# A nanobody interface on a HicB family protein from Stenomitos frigidus

A helical surface that mixes exposed hydrocarbon with charges of both signs poses two problems for a binder: the nonpolar groups must be covered, and the charges beside them must find partners or stay in water. The site studied here, on a HicB family protein from Stenomitos frigidus, was such a surface, bordered by a strand and loops. All structures were computer models, and every effect on binding was predicted from those models, not measured.

Target sequence: MDLTIELEQEEDGRWLAEVVDLPGVLVYGQSREDAVVRVKALALRVLADRLEQGESVAEFDHVAFLAA

Starting nanobody sequence: QVQLVESGGGVVQPGRSLRLSCAASGSISILLGLGWYRQAPGKQRELVASIDILLNRINYADSVKGRFTISRDNSKNTMYLQMNSLKPEDTAVYYCYAEANQKDSGGDYSYYEYWGQGTQVTVSS

Predicted structure:
């Protein structure tokens, strides 16, 4: 499963990071690097939750994060 | 629906202490962060202290380091701000804040920011 991260700096200076392949998986960070680490952690928590709920993730042979 | 309610504000003399509480109600799927913000009259709301839940990190504004301590009690769904050695410049409305990723009935997630109503802290001689 390849997960694409998109980044944007907001007008208030916060960094928004989103995993576009997982709807609603986004966070803010105080720096670019912080936002990237936070969104990766969130994405992995979402995938773990899907597995724990018995949802089929047929492509879960690997997980890779890609820059957009 | 998630709701945040602050308590513990008041009027105190400089050098004294206050402890703010923030009680959360409702269910949270994935808690991302917790924090305290404050806003003095005529100023922008500023971060005072935060807990990054995903990365297990605590941050403080420089102006409060060594004086304020943020903590939480998961068994009570409550966050605290211990404010020691209070100064007149700490006078503000204090807001608790939470950010979460919430799972809907369809299994999709959405990002939410939650704010309390605010509690007044006044430090005056």
């Amino acid at each position: 499963m390849d997960l694409t991260i998109e980044l944007e700096q907001e007008e208030d200076g916060r960094w928004l990071a989103e995993v576009v392949d997982l709807p609603g998986v986004l966070v803010y960070g105080q720096s670019r690097e912080d936002a990237v680490v936070r969104v990766k952690a969130l994405a992995l928590r979402v995938l773990a939750d899907r597995l724990e709920q018995g949802e089929s993730v047929a492509e879960f042979d690997h997980v890779a994060f890609l820059a957009a | 629906q998630v709701q945040l309610v602050e308590s513990g504000g008041g009027v105190v003399q400089p050098g004294r202490s206050l402890r703010l509480s923030c009680a959360a109600s409702g269910s949270i799927s994935i808690l991302l962060g917790l924090g305290w913000y404050r806003q003095a009259p005529g100023k922008q709301r500023e971060l005072v202290a935060s807990i990054d839940i995903l990365l297990n990190r605590i941050n403080y504004a420089d102006s409060v380091k060594g004086r304020f301590t943020i903590s939480r009690d998961n068994s009570k769904n409550t966050m605290y701000l211990q404010m020691n050695s209070l100064k007149p410049e700490d006078t503000a409305v204090y807001y608790c804040y939470a950010e979460a990723n919430q799972k809907d009935s369809g299994g999709d997630y959405s990002y939410y920011e939650y704010w309390g109503q605010g509690t007044q802290v006044t430090v005056s001689s």

Residues are numbered sequentially along each chain, without an antibody numbering scheme. Each round made replacements in the template, the best design up to that point, and was compared with it. The nanobody's three binding loops are called CDR1, CDR2 and CDR3.

## The surface around target R38

Round 1 changed L to F at position 54, L to E at 55, K to R at 103 and Y to L at 111, which was predicted to destabilize the complex greatly. In the template, CDR2 residue L54 lay against target R38, A41 and L42, and L55 against target V37 and R38. CDR3 residues K103 and Y111 met acidic residues and the target strand, respectively. The variant could not be docked reliably, though added bulk and charge on a nonpolar patch were plausible causes.

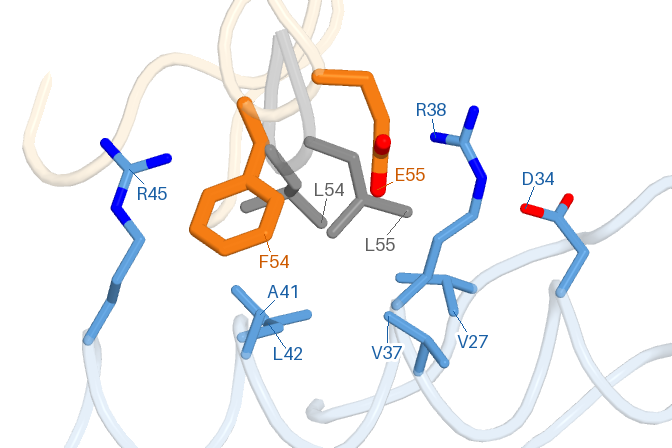
L to F at 54 and L to E at 55 beside target V37, R38, A41 and L42, with old side chains gray, new ones orange and target residues blue. Each close-up shows one of several predicted models, with close polar atoms joined by dashes; the discussion ignores those that don't recur across predictions.

In round 2, L to F at position 54 with E to T at 99 was expected to reduce affinity. Binder E99 had formed a salt bridge with target R38, which neutral threonine cannot do. No dependable pose emerged to separate that loss from the effect of the phenyl ring.

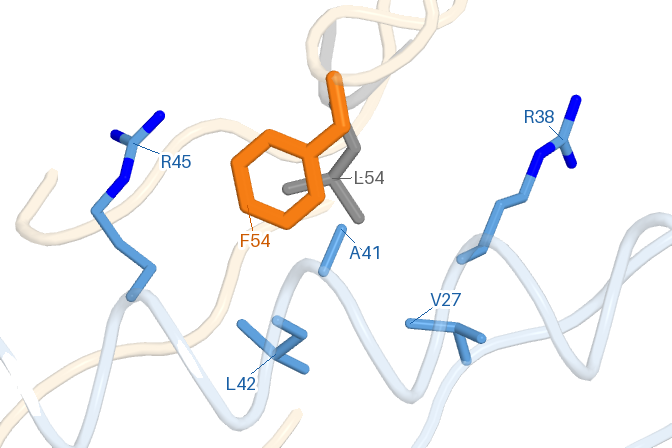
L to F at 54 beside target R38, A41, L42 and R45.

Round 3 combined L to Y at position 32, E to G at 99 and K to L at 103, and was computed to be highly unfavorable. CDR1 residue L32 had rested on target V27 and L42, while K103 paired with target D49 and E55. The binding mode became uncertain, perhaps because both charged partners were removed as position 32 grew larger.

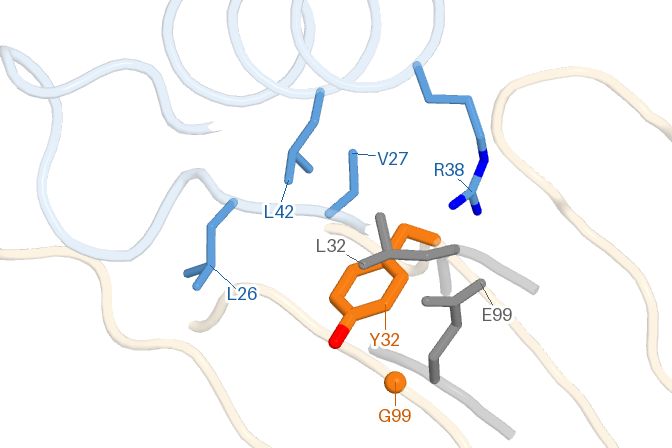
L to Y at 32 and E to G at 99 near target L26, V27, R38 and L42.

## The strand and the acidic edge

Round 4, K to R at position 103 and Y to R at 111, was expected to enhance affinity. Binder R103 kept the salt bridge to target E55, gave up the one to D49 and lay along Q53. Binder R111 still touched target L26 and Y28, but not V27. Arginine offers a flat surface as well as charge, which may have suited these sites, although neither replacement was tested alone and binder E113 lost its salt bridge to target R14. This design became the template.

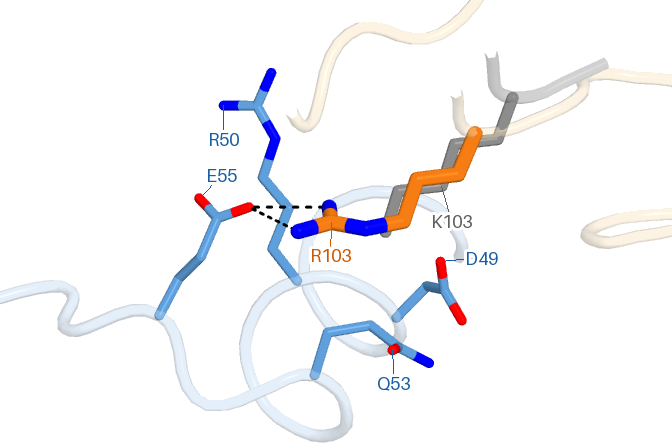
K to R at 103 with target D49, R50, Q53 and E55.

S to T at position 29 and Q to V at 102, in round 5, left predicted affinity essentially unchanged. Neither original residue had a persistent target contact. Binder T29 only grazed target D49 and V102 found no partner, consistent with peripheral positions. The template was kept.

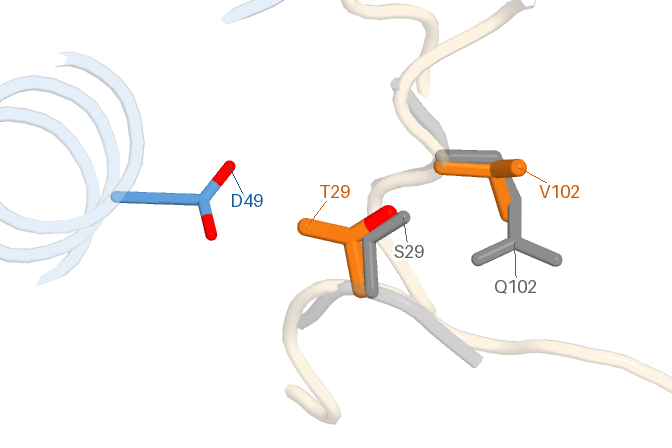
S to T at 29 and Q to V at 102, with target D49.

Round 6 introduced D to T at position 52, N to R at 101, G to Y at 107 and S to E at 110, a set predicted to be strongly destabilizing. Binder D52 had formed a salt bridge with target R38, and N101 had touched target L42 and hydrogen-bonded to the backbone of G24. Binder G107 and S110 had made only glancing contacts. The model gave no trustworthy placement, so the lost ion pair and the larger CDR3 side chains all remained possible causes.

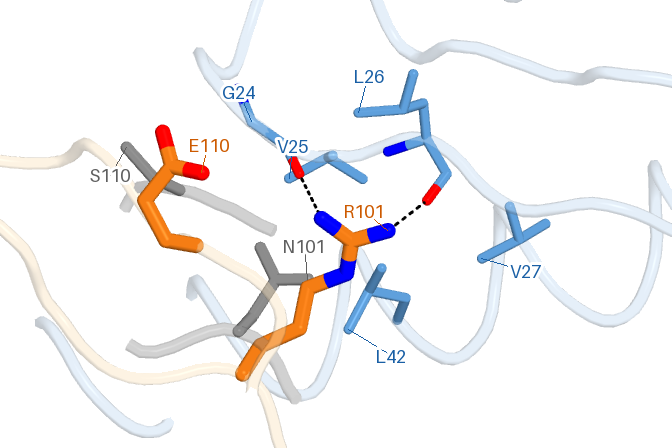
N to R at 101 and S to E at 110 near target G24, L26, V27 and L42.

## The middle of the helix

Round 7 repeated S to T at position 29 and Q to V at 102, adding L to V at 34 and I to D at 53, and was computed to be favorable. None of these positions had steadily engaged the target. Now binder T29 rested on target D49, and the backbones of binder D53 and L54 hydrogen-bonded to target R45, while V34 and V102 stayed out of contact. Given round 5, the gain probably depended on position 34, 53 or both; aspartate may have helped by settling CDR2 beside the positive R45. All four replacements entered the template.

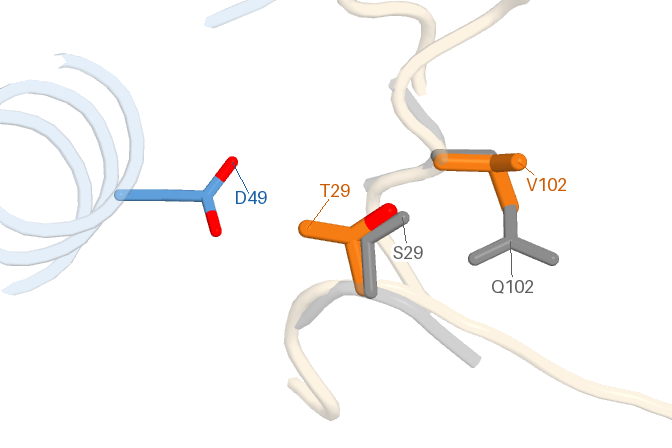
S to T at 29 and Q to V at 102, shown with target D49.

A large drop in affinity was expected for round 8, which made L to F at position 54, L to I at 55 and R to H at 103. The two leucines had covered the target helix from V37 to R45, and binder R103 had paired with target E55. No pose was well supported. Both CDR2 replacements were hydrophobic, so shape may have mattered, but the shorter, mostly neutral histidine was also a poor stand-in for arginine.

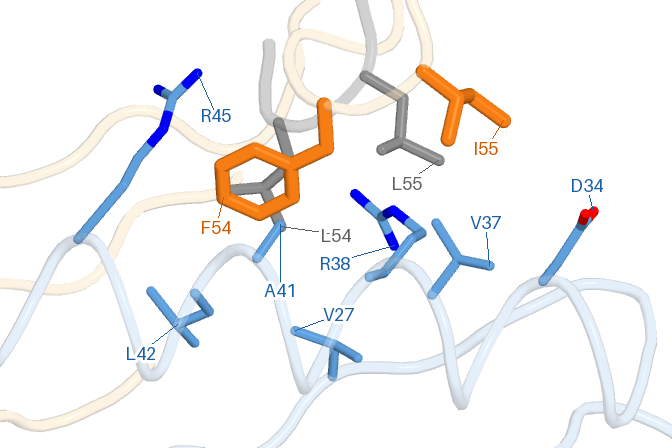
L to F at 54 and L to I at 55 beside target V37, R38, A41, L42 and R45.

Round 9 brought D to W at position 53, L to D at 54 and N to L at 101, and was predicted to destabilize the complex. Binder W53 lay on target A41 and R45, and L101 on target G24 and L42. Binder D54 gained a salt bridge to target R38, but the leucine's broad packing and both CDR2 backbone bonds to R45 were gone, and neighboring L55 left the helix. The new ion pair apparently did not repay these losses.

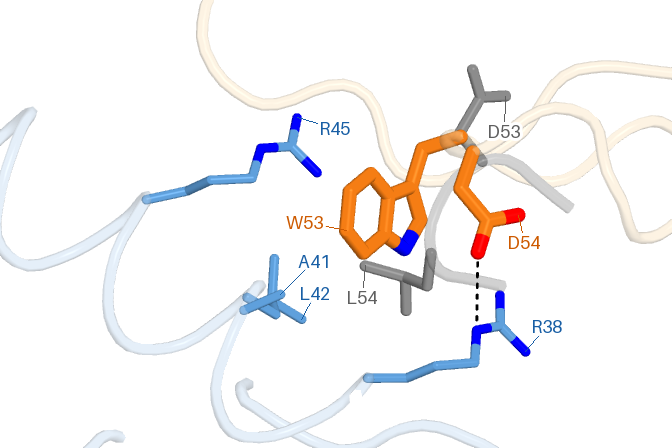
L to D at 54 and D to W at 53 with target R38, A41, L42 and R45, the old binder laid onto the new pose.

In round 10, T to R at position 29, L to M at 54 and N to Q at 59 were computed to be very unfavorable together. Binder T29 had touched target D49, and N59 had only brushed target Q30. Flexible methionine may have filled the leucine's site on the helix less well, but the variant's orientation was too uncertain to confirm this.

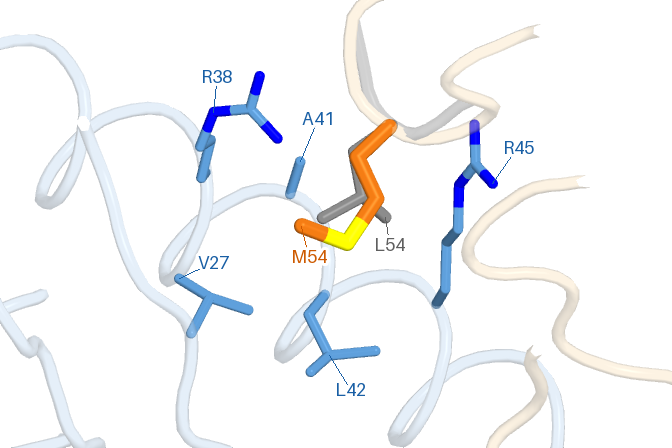
L to M at 54 near target R38, A41, L42 and R45.

## Target L42 and its neighbors

Round 11 made L to I at position 32, N to I at 101 and D to E at 108, and was predicted to stabilize the complex. Binder I32 stayed on target L42, and position 108 remained without a steady partner. Binder I101 traded the asparagine's hydrogen bond for packing on target G24 while retaining L42, plausibly a better match for this nonpolar spot. Binder Y109 also gained a hydrogen bond to the backbone of target R50. The three replacements, whose effects were not separated, were carried into the template.

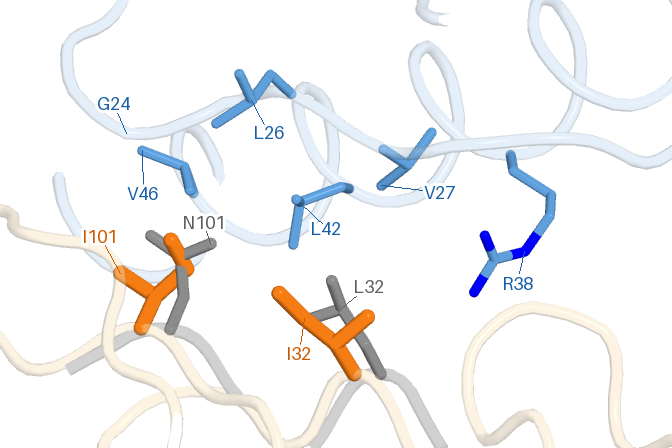
L to I at 32 and N to I at 101 among target G24, L26, V27 and L42.

For round 12, L to P at position 54, L to G at 55 and R to P at 111 were expected to reduce affinity sharply. Binder P54 only skimmed the helix, G55 lost target V37 and R38, and D53 no longer bonded to target R45. Binder P111 kept target G24 but lost the arginine's packing and hydrogen bond at target L26. These small residues probably left too much surface uncovered, and may have reshaped the loops.

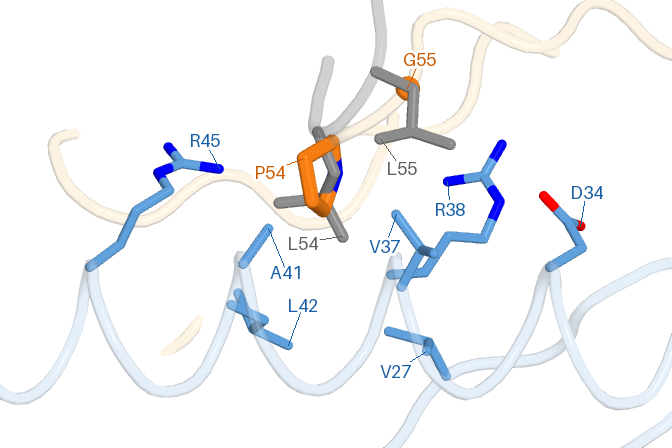
L to P at 54 and L to G at 55 beside target V37, R38, L42 and R45.

Round 13, with L to A at position 31, I to P at 101 and R to L at 111, was predicted to destabilize the complex severely. Position 31 grazed target R45 before and after. Binder P101 held target L42 but not G24, and L111 touched target L26 without the hydrogen bond to its backbone. Binder Y109 also lost its bond to target R50, suggesting a wider disturbance of CDR3.

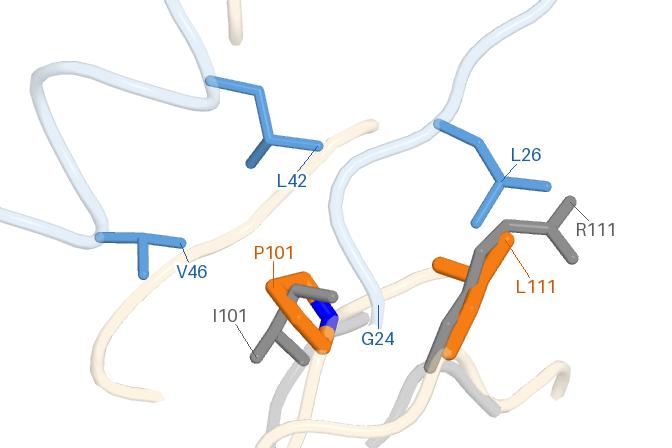
I to P at 101 and R to L at 111 with target G24, L26, L42 and V46.

## The helix and its flanking strand

Round 14 changed T to S at position 29, I to L at 30 and R to F at 111, with a strongly unfavorable computed result. Binder S29 lost target D49, and position 30 shifted from target R45 and V46 to V46 and D49. Binder F111 covered target G24 and L26 but could not supply a side-chain hydrogen bond. These modest differences did not readily explain so large an effect.

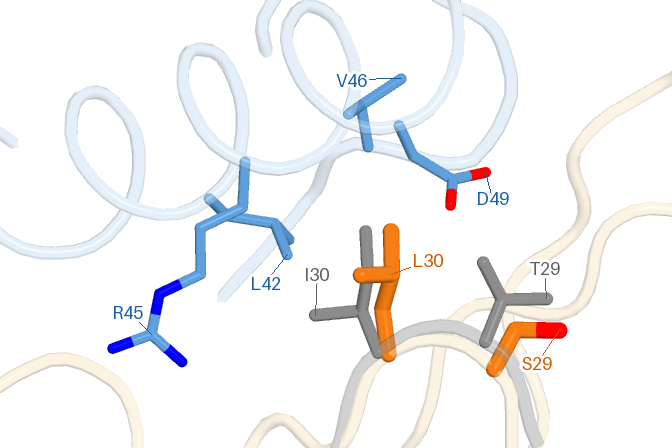
I to L at 30 and T to S at 29 with target L42, R45, V46 and D49.

Reduced affinity was expected in round 15 from L to Q at position 54 and R to Y at 57. Binder Q54 lay only against target R45, giving up R38 and L42, and the CDR2 backbone bonds to R45 disappeared. Binder Y57 removed a like-charge approach to target R38, but also the salt bridge to target D34. The relief of repulsion seemed too small to offset the losses.

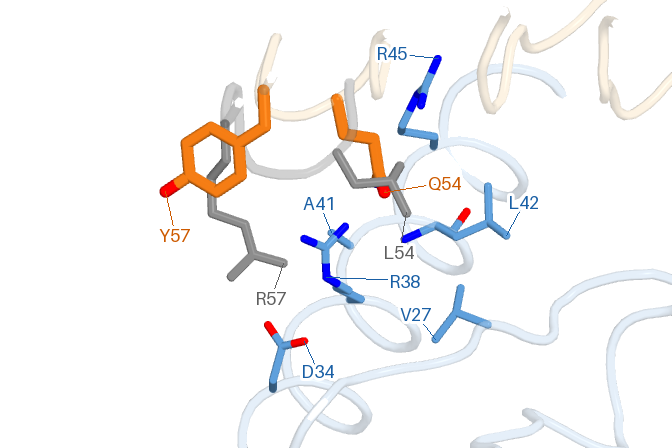
L to Q at 54 and R to Y at 57 near target D34, R38, L42 and R45.

Round 16 tested T to S at position 29, I to V at 101 and R to Y at 111, and was computed to be about neutral. Binder S29 barely reached target D49, V101 kept target L42 but not G24, and Y111 covered target G24 and L26. Serine at 29 and an aromatic ring at 111 could therefore be tolerated, which directed suspicion in round 14 toward leucine at 30 or phenylalanine's lack of a hydroxyl. The template was retained.

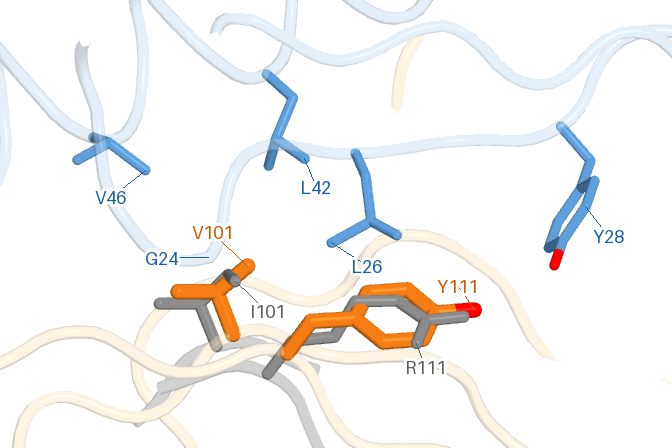
R to Y at 111 and I to V at 101 with target G24, L26, Y28 and L42.

In round 17, L to E at position 54, L to K at 55 and Y to T at 109 were predicted to destabilize the complex greatly. Binder Y109 had spanned target V46, D49 and R50, hydrogen-bonding to D49 and the R50 backbone, a reach that threonine lacks. No convincing pose was found; that shortening and the charges replacing the CDR2 leucines could each have contributed.

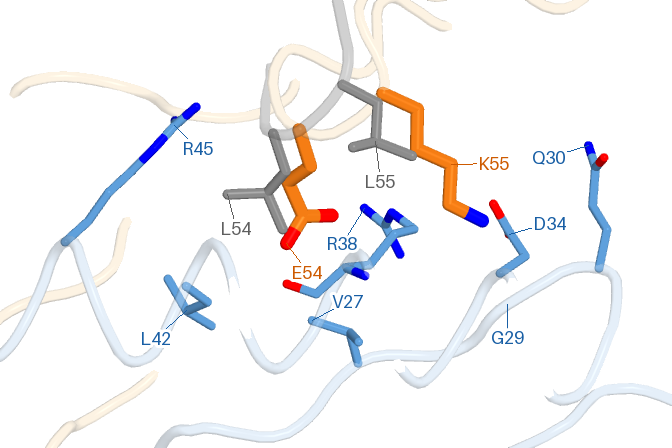
L to E at 54 and L to K at 55 near target D34, R38, L42 and R45, the variant laid onto the earlier design's pose.

## What the target asked of a binder

The best design came from round 11 and carried the replacements of rounds 4, 7 and 11. Its interface was modelled with confidence, and it was expected to have much higher affinity than the starting nanobody.

Final nanobody sequence: QVQLVESGGGVVQPGRSLRLSCAASGSITILIGVGWYRQAPGKQRELVASIDDLLNRINYADSVKGRFTISRDNSKNTMYLQMNSLKPEDTAVYYCYAEAIVRDSGGEYSRYEYWGQGTQVTVSS

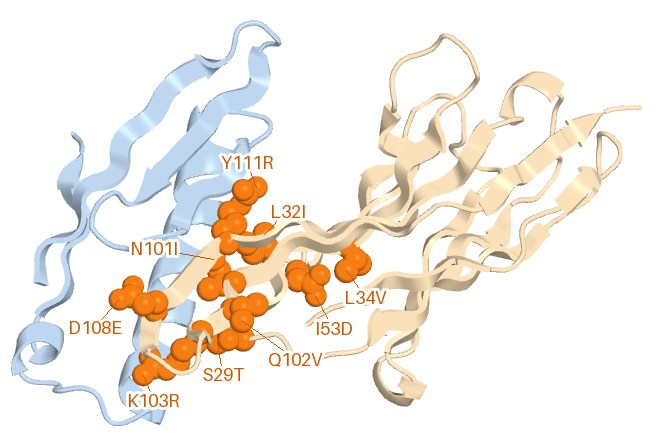
The final complex, with the target pale blue, the binder pale orange and side chains that differ from the start as orange spheres.

The predictions favored branched aliphatic side chains over the target helix: leucines at binder positions 54 and 55 on target V37, R38, L42 and R45, and isoleucines at 30, 32 and 101 around target L42 and V46. Valine was tolerated at 101 in one combination.

Around this core they favored matched polar partners: binder D52 for target R38, binder R57 for target D34, binder R103 for target E55, and the backbone of binder D53 and L54 for target R45. Binder Y109 supplied both a ring and hydrogen bonds near target D49 and R50. At position 111, facing the strand, arginine or tyrosine offered a large surface with a polar tip.

The predictions argued against replacing the CDR2 leucines, putting proline in the contact loops, or removing salt-bridge partners, including the E99 that paired with target R38 in the starting design. Every variant that replaced binder L54 was computed to be unfavorable, whether the new residue was aromatic, flexible, polar, charged or proline. Because replacements always came in groups, that recurring pattern was firmer evidence than any single round.